Tuning a two-helix minibinder against actin-related protein 3

A tyrosine lies on a strand in this site on actin-related protein 3 from Polyneoptera, offering both an aromatic face and a hydroxyl. The site also takes in neighboring strands, loops and a largely hydrophobic helix. The binder has 63 residues and forms two helices joined by a loop. Every structure and binding outcome here is a computer prediction, not a measurement.

Target: MSHTFNPSPPVIIDVGTGYTKMGYSNNTRPNYIIPTIHSAKDYSKVSASQLLGTEDLDFFIGQEGIDKAPLYTPINIMKAGQCENWDAMEQFWEHCFFRYLRCEPEDHAVPLTEPPLNSPDNRGYTAEIMFETFNVPYLYIGMQAMLAIAASWGAGKKKGR

Starting binder: SKEEIIKKAYEEAMENLLKAIVKTAKDNGDDGELSDDEEWYFLRLWAKIPLNFTESLKKLEEQ

Structure prediction before any mutation:
Amino acid sequence: MSHTFNPSPPVIIDVGTGYTKMGYSNNTRPNYIIPTIHSAKDYSKVSASQLLGTEDLDFFIGQEGIDKAPLYTPINIMKAGQCENWDAMEQFWEHCFFRYLRCEPEDHAVPLTEPPLNSPDNRGYTAEIMFETFNVPYLYIGMQAMLAIAASWGAGKKKGR
Amino acid sequence: SKEEIIKKAYEEAMENLLKAIVKTAKDNGDDGELSDDEEWYFLRLWAKIPLNFTESLKKLEEQ
């Protein structure tokens, strides 16, 4: 093992307010597009017979989580582009890596999008989770500000010619 | 310095990416919207820029 950096393609995760796009950077389309939803089991609404059922997972994400209501309470992880619950965000990324992409996060650079004007604290939480929980070798955060600038300039902005 | 040259190349790559995104939005007409495929394409290009920069710095350190 000469280096931690590997030849595997970067894994892109674009967490939007409504939907999350994720996939390998060498795919011309996202591998997955799912709702930005975390659904935790609500034990206050679980009957004794449901506790004896086959659904033992503490949470689901995406459409799976929506389909499990009301036993699992779906919550949008992002509000106005900002993360509200970092425990839920960590679990969301966990399922992105292991349930959807089925990759080893330590084998891939992980370019992540972030909202415009994201706070340094939120960027710090993101880095802490990615490096300490998922052991990614390289993290790259950005892009949304660039898309917003391009959309502003491209949306019919004219010089008056 | 060689490090400054590589950092300048990284900044130029990011600037060129922004210019390409803006040109594509303008070429799409008055609404200027990027399609989902175009956005994903630019995310893919963006994702590779830091790897090229990091790889170049490693080669300089090895010399």

At the start, binder helix 1 lies along the target's helix from M146 to G154. Helix 2 runs over the strands and loops, with binder W40 near target K21 and binder W46 near target Y140, that tyrosine. Mutations always refer to the binder, and each step is made on the running best and compared with it.

Step 1 is F42N, and predicted engagement of the target falls sharply. The variant has no reliable pose. F42, on helix 2, has no consistent target contact to lose, so the interface does not explain this. Its ring may help hold the binder's helices together, which a small polar amide would do poorly. F42 stays.

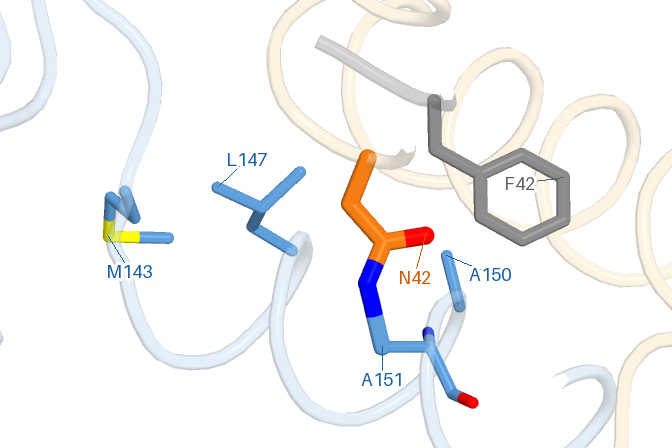
F42N near target M143, L147, A150 and A151, with the old side chain gray, the new one orange and target residues blue. Only one of the repeated predictions is pictured each time, with dashes for its possible hydrogen bonds; only those that persist from model to model count as bonds in the text.

Step 2 is L18F, which is predicted to bind better than the running best. On helix 1, leucine reaches only target M146, while phenylalanine adds I149, A150 and W153. The larger ring probably pays off by covering more of this hydrophobic helix. Elsewhere, the hydrogen bond to target Y140 passes from binder Y10 and W46 to T54. L18F is carried forward.

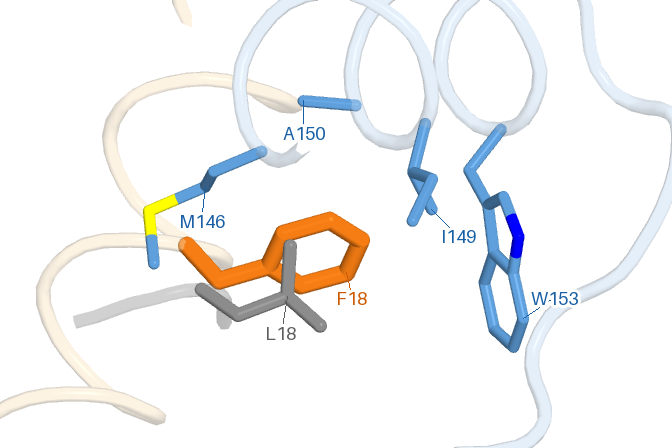
L18F with target M146, I149, A150 and W153.

If you make K19L/P50E/T54N/E62D in step 3, predicted binding goes up a lot. Positions 19 and 62 have no lasting target contact before or after. E50 lies against target Y140 as proline did, though without the backbone hydrogen bond, and N54 trades its hydrogen bond to Y140 for packing while still touching target Y138. Binder M14, A25 and W40 also pick up contacts. Removing a proline may steady helix 2, but no single mutation can take the credit. All four join the running best.

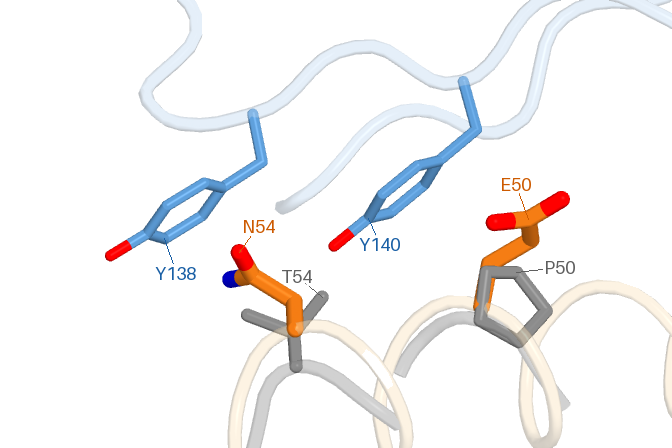
T54N and P50E with target Y138 and Y140.

Step 4 is K26E/L43I/L51W, and modelled engagement weakens. E26 keeps target G154 and adds K157. On helix 2, I43 keeps target I12 and D14 but exchanges M143 for L147, while W51 leaves target P10 for P7, A109 and Y138. Binder W40 loses target T28. The added contacts bring no net benefit, and the cause is not isolated. The set is dropped.

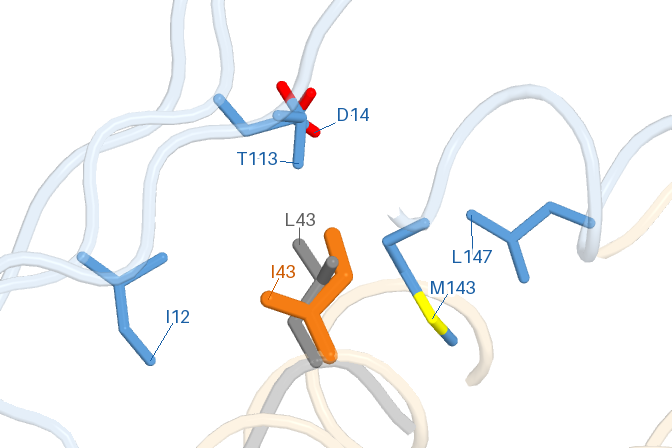
L43I with target I12, D14, T113, M143 and L147.

Step 5, L43I/L51W/K58E, is predicted to be worse than the running best. I43 again gives up target M143, now touching T113 and L147. W51 meets only target P10, as leucine did, and E58 retains the hydrogen bond to target Y138. Suspicion falls on the two mutations shared with step 4. Isoleucine branches next to the backbone, so it may fit differently from leucine despite being the same size. Nothing is kept.

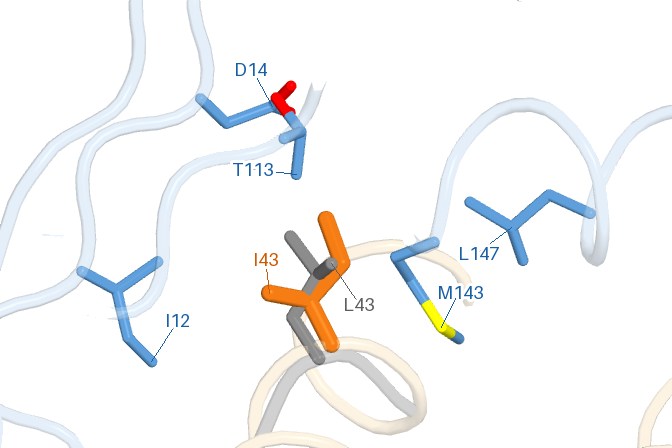
L43I among target I12, D14, T113, M143 and L147.

Make I21S/D30E/G32V/A47I in step 6 and expected binding drops steeply. Binder I21 rests on target M146, L147 and A150, whereas serine only grazes A150. In the loop, E30 loses aspartate's faint contacts and V32 settles on target G154. I47 keeps target P111 but shifts from I12 to P10. Lost hydrophobic cover at 21 and crowding at 47 are both plausible causes, and the running best stands.

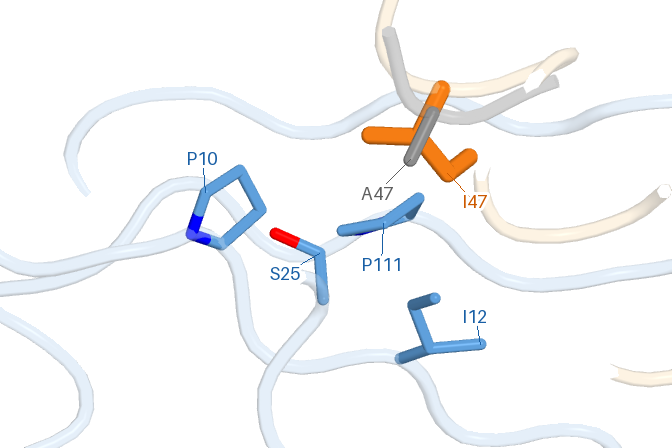
A47I with target P10, I12, S25 and P111.

Step 7 is A25S/D30E/L34I/W40A, and computed engagement is far weaker. No dependable pose emerges. Binder W40 normally spreads over target I12, K21 to G23 and T28 to P30, and hydrogen-bonds to the backbone of N27. Alanine can do little of that, making it the likeliest cause. However, A25S also puts a hydroxyl where the binder meets target A151 and G154, and two loop residues change too. All are discarded.

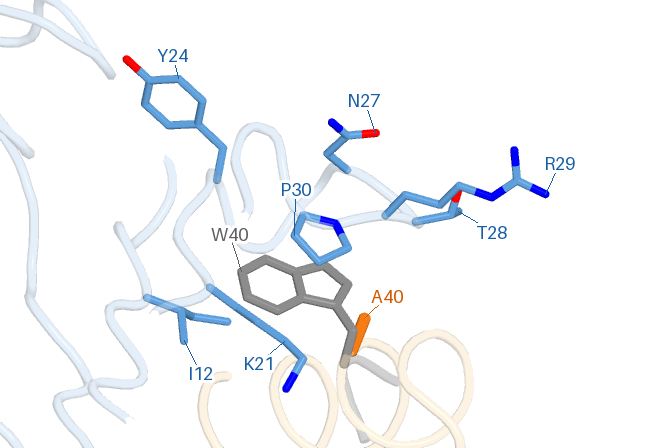
W40A, laid onto the earlier design's pose, with target I12, K21, Y24, N27, T28, R29 and P30.

Step 8, D30G/L51W/N54T, comes out better than the running best in the prediction. G30 merely brushes target A155. W51 now holds target P10 while adding A109 and Y138, and the restored T54 hydrogen-bonds to target Y140 again, although binder K58 loses its bond to Y138. The gain belongs to the trio, which is carried forward. Since tryptophan can work at 51, L43I looks more suspect in steps 4 and 5.

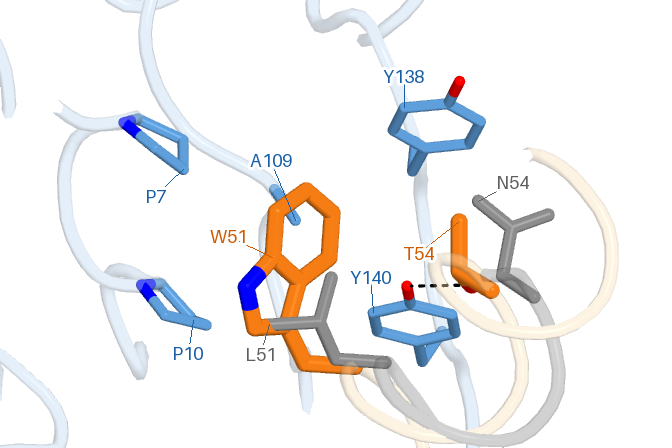
L51W and N54T with target P7, P10, A109, Y138 and Y140.

With L43N in step 9, predicted binding goes down heavily. Leucine sits against target I12, D14 and M143. Asparagine keeps I12 and makes a hydrogen bond to D14, but loses M143, as isoleucine did. One new bond apparently cannot repay the lost packing and the cost of taking an amide out of water. L43 stays.

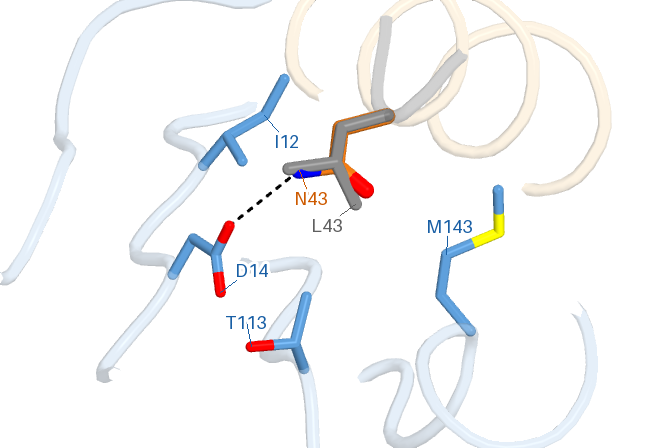
L43N with target I12, D14, T113 and M143.

Step 10 is Y10F/N16D/K58E, and modelled engagement is essentially unchanged. Binder positions 10 and 16, on helix 1, stay clear of the target. E58 turns lysine's glancing contact with target Y138 into a hydrogen bond, with no evident benefit to the set. It is not adopted.

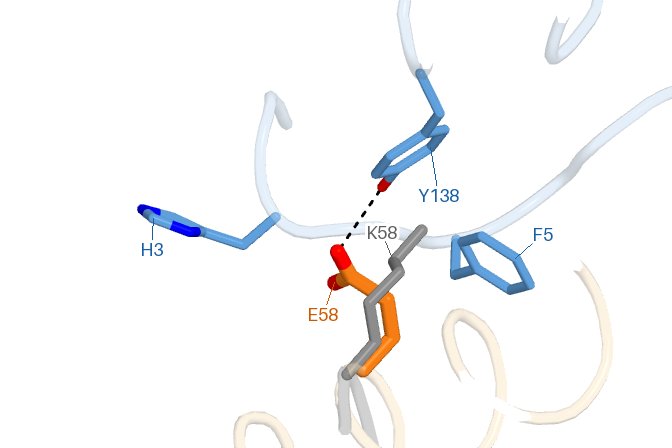
K58E with target H3, F5 and Y138.

Step 11, K26E, is predicted to be about equal to the running best. Both side chains touch target G154, and glutamate also reaches K158. Opposite charges look attractive, but water probably screens them at this edge of the site. The result also makes K26E an unlikely cause of the loss in step 4. K26 stays.

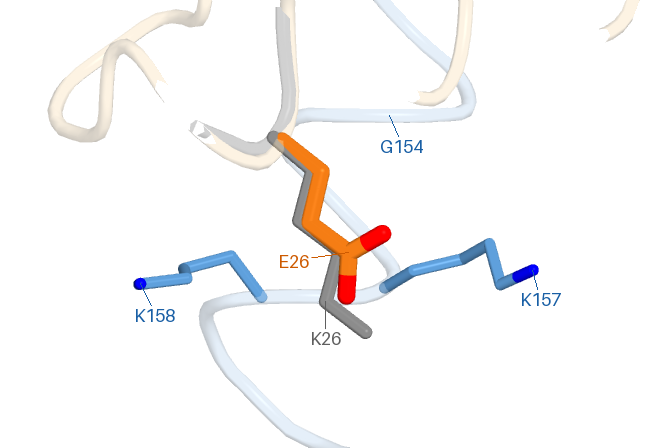
K26E with target G154, K157 and K158.

If you make L34F/L43G/W51Y in step 12, computed binding plunges. The variant cannot be placed with confidence, so its contacts are unknown. Glycine removes the side chain that meets target I12, D14 and M143, and tends to loosen a helix. That fits the other results at 43, though a bulkier loop residue at 34 or a smaller ring at 51 may contribute. None is kept.

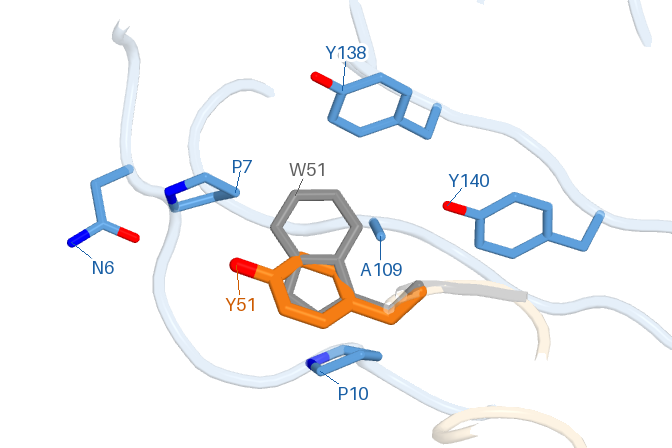
W51Y with target N6, P7, P10, A109, Y138 and Y140.

Step 13 is A47F, and predicted engagement weakens greatly. Alanine tucks against target I12 and P111. Phenylalanine keeps P111 and reaches P10, A109 and Y140, but loses I12, while binder W51 loses its own contact with P10. As with isoleucine in step 6, the bigger side chain seems too large for the space and may keep helix 2 from seating. A47 stays.

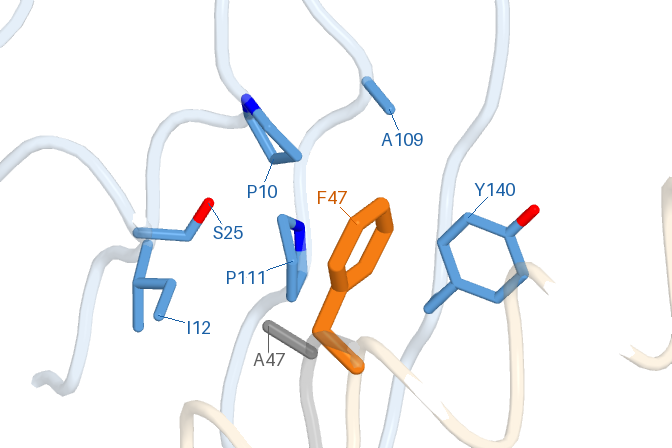
A47F with target P10, I12, S25, A109, P111 and Y140.

Step 14, V22I/E39P/A47G, is predicted to be far worse than the running best. There is no trustworthy pose to inspect. V22I enlarges a side chain facing target A150 and W153, and A47G removes the methyl that meets target I12 and P111. E39 only skims target K21, but proline there, together with the glycine, could destabilize helix 2. The causes cannot be separated, and the set is dropped.

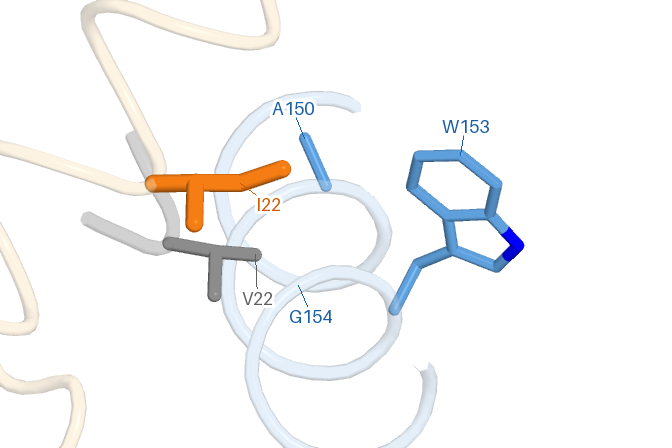
V22I with target A150, W153 and G154.

Make L34R/R44K/T54N in step 15 and expected binding falls a long way. R34 gains a hydrogen bond to the backbone of target L147. Binder R44 bonds to the backbones of target S25 and N27, whereas lysine keeps only the N27 bond and loses contact with T28. N54 gives up the bond to target Y140, but it was part of the improved design in step 3, so I suspect the lysine or the new charge beside hydrophobic L147 more. The running best stands.

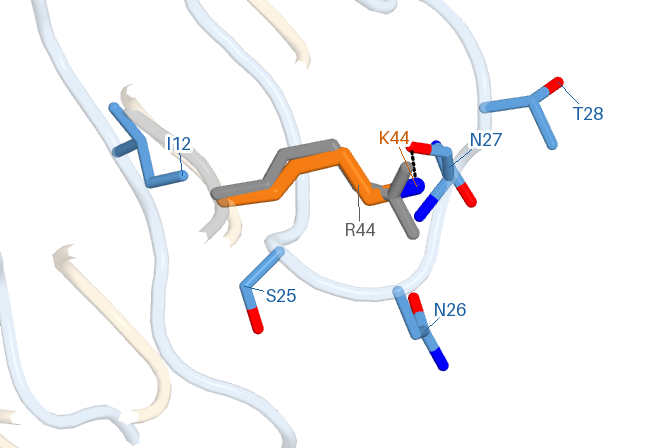
R44K with target I12, S25, N26, N27 and T28.

Step 16 is K58E alone, and modelled engagement holds about level. Glutamate hydrogen-bonds to target Y138 and lies against it, where lysine hardly reaches. This agrees with step 10: a bond at this probably exposed end of helix 2 seems to add little over bonding to water. K58 stays.

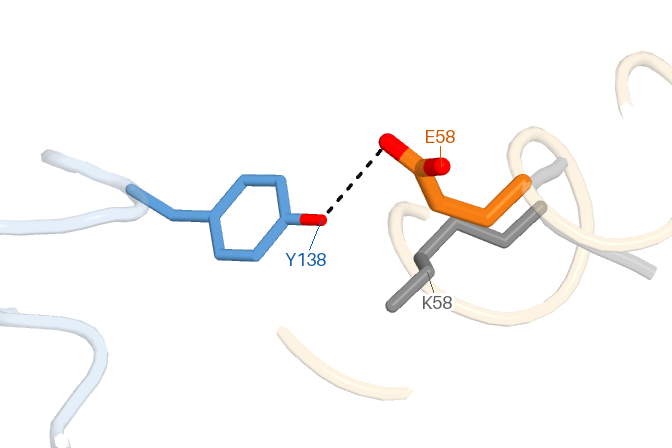
K58E beside target Y138.

Step 17, L60V, is predicted to roughly match the running best. Neither side chain makes a lasting target contact this far along helix 2. Binder M14 and A25 lose contacts with target M146 and G154 respectively, at no apparent cost. L60 is retained.

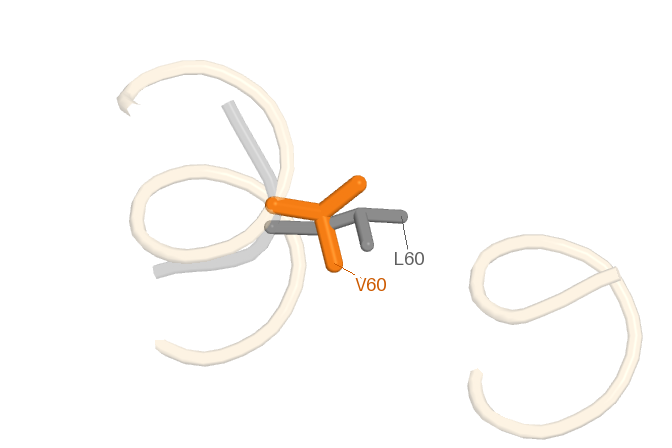
L60V, with no target residue close enough to be drawn.

If you make A25Q/F42H/R44K in step 18, predicted binding goes down. Q25 hydrogen-bonds to the backbone of target A151 and adds A150, but leaves G154. F42 lightly touches target M143 and L147, and histidine keeps only the former. K44 again lacks the bond to target S25, perhaps because its single amino group cannot bridge the loop as arginine does. R44K has appeared in two losing sets, but never alone. These mutations are dropped.

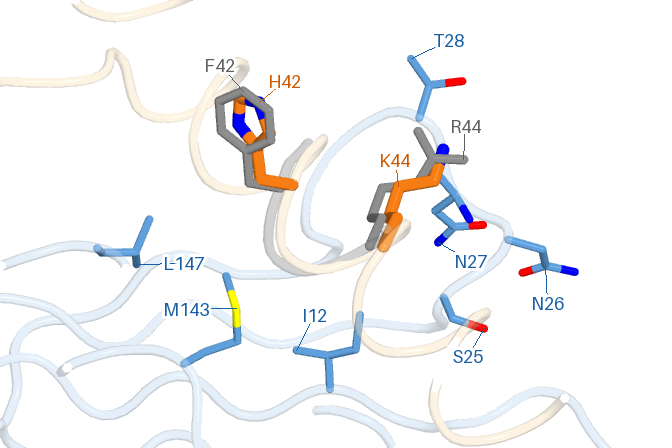
R44K and F42H with target I12, S25, N26, N27, T28, M143 and L147.

The overall best is the design from step 8, which differs from the start by L18F/K19L/D30G/P50E/L51W/E62D. It is predicted to bind far better than the starting binder, with a confidently modelled interface.

Final binder: SKEEIIKKAYEEAMENLFLAIVKTAKDNGGDGELSDDEEWYFLRLWAKIEWNFTESLKKLEDQ

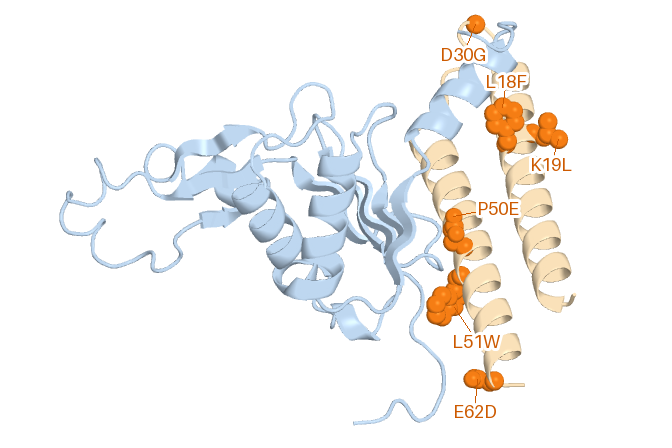
The whole final complex, with the target pale blue, the binder pale orange and side chains that differ from the start as orange spheres.

For this target, the predictions favor hydrophobic cover along its M146 to G154 helix, supplied by binder L17, F18, I21, V22 and A25, with the aromatic ring at 18 best supported. On helix 2 they favor leucine at 43 against target I12, D14 and M143, a small alanine at 47 against I12 and P111, and keeping F42 despite its slight contact. Binder W46, never varied, lies over target P111 and Y140 to M143.

Evidence from combined mutations also favors a large ring at binder 40 over target K21 to P30, arginine at 44 for the backbone of target S25 and N27, and E50, W51 and T54 around target P10, Y138 and Y140. The predictions argue against asparagine at 42 or 43, bulk at 47 and, less directly, isoleucine at 43 or new glycines and prolines in helix 2. Charge reversals at binder 26 and 58 add peripheral contacts but are expected to buy little.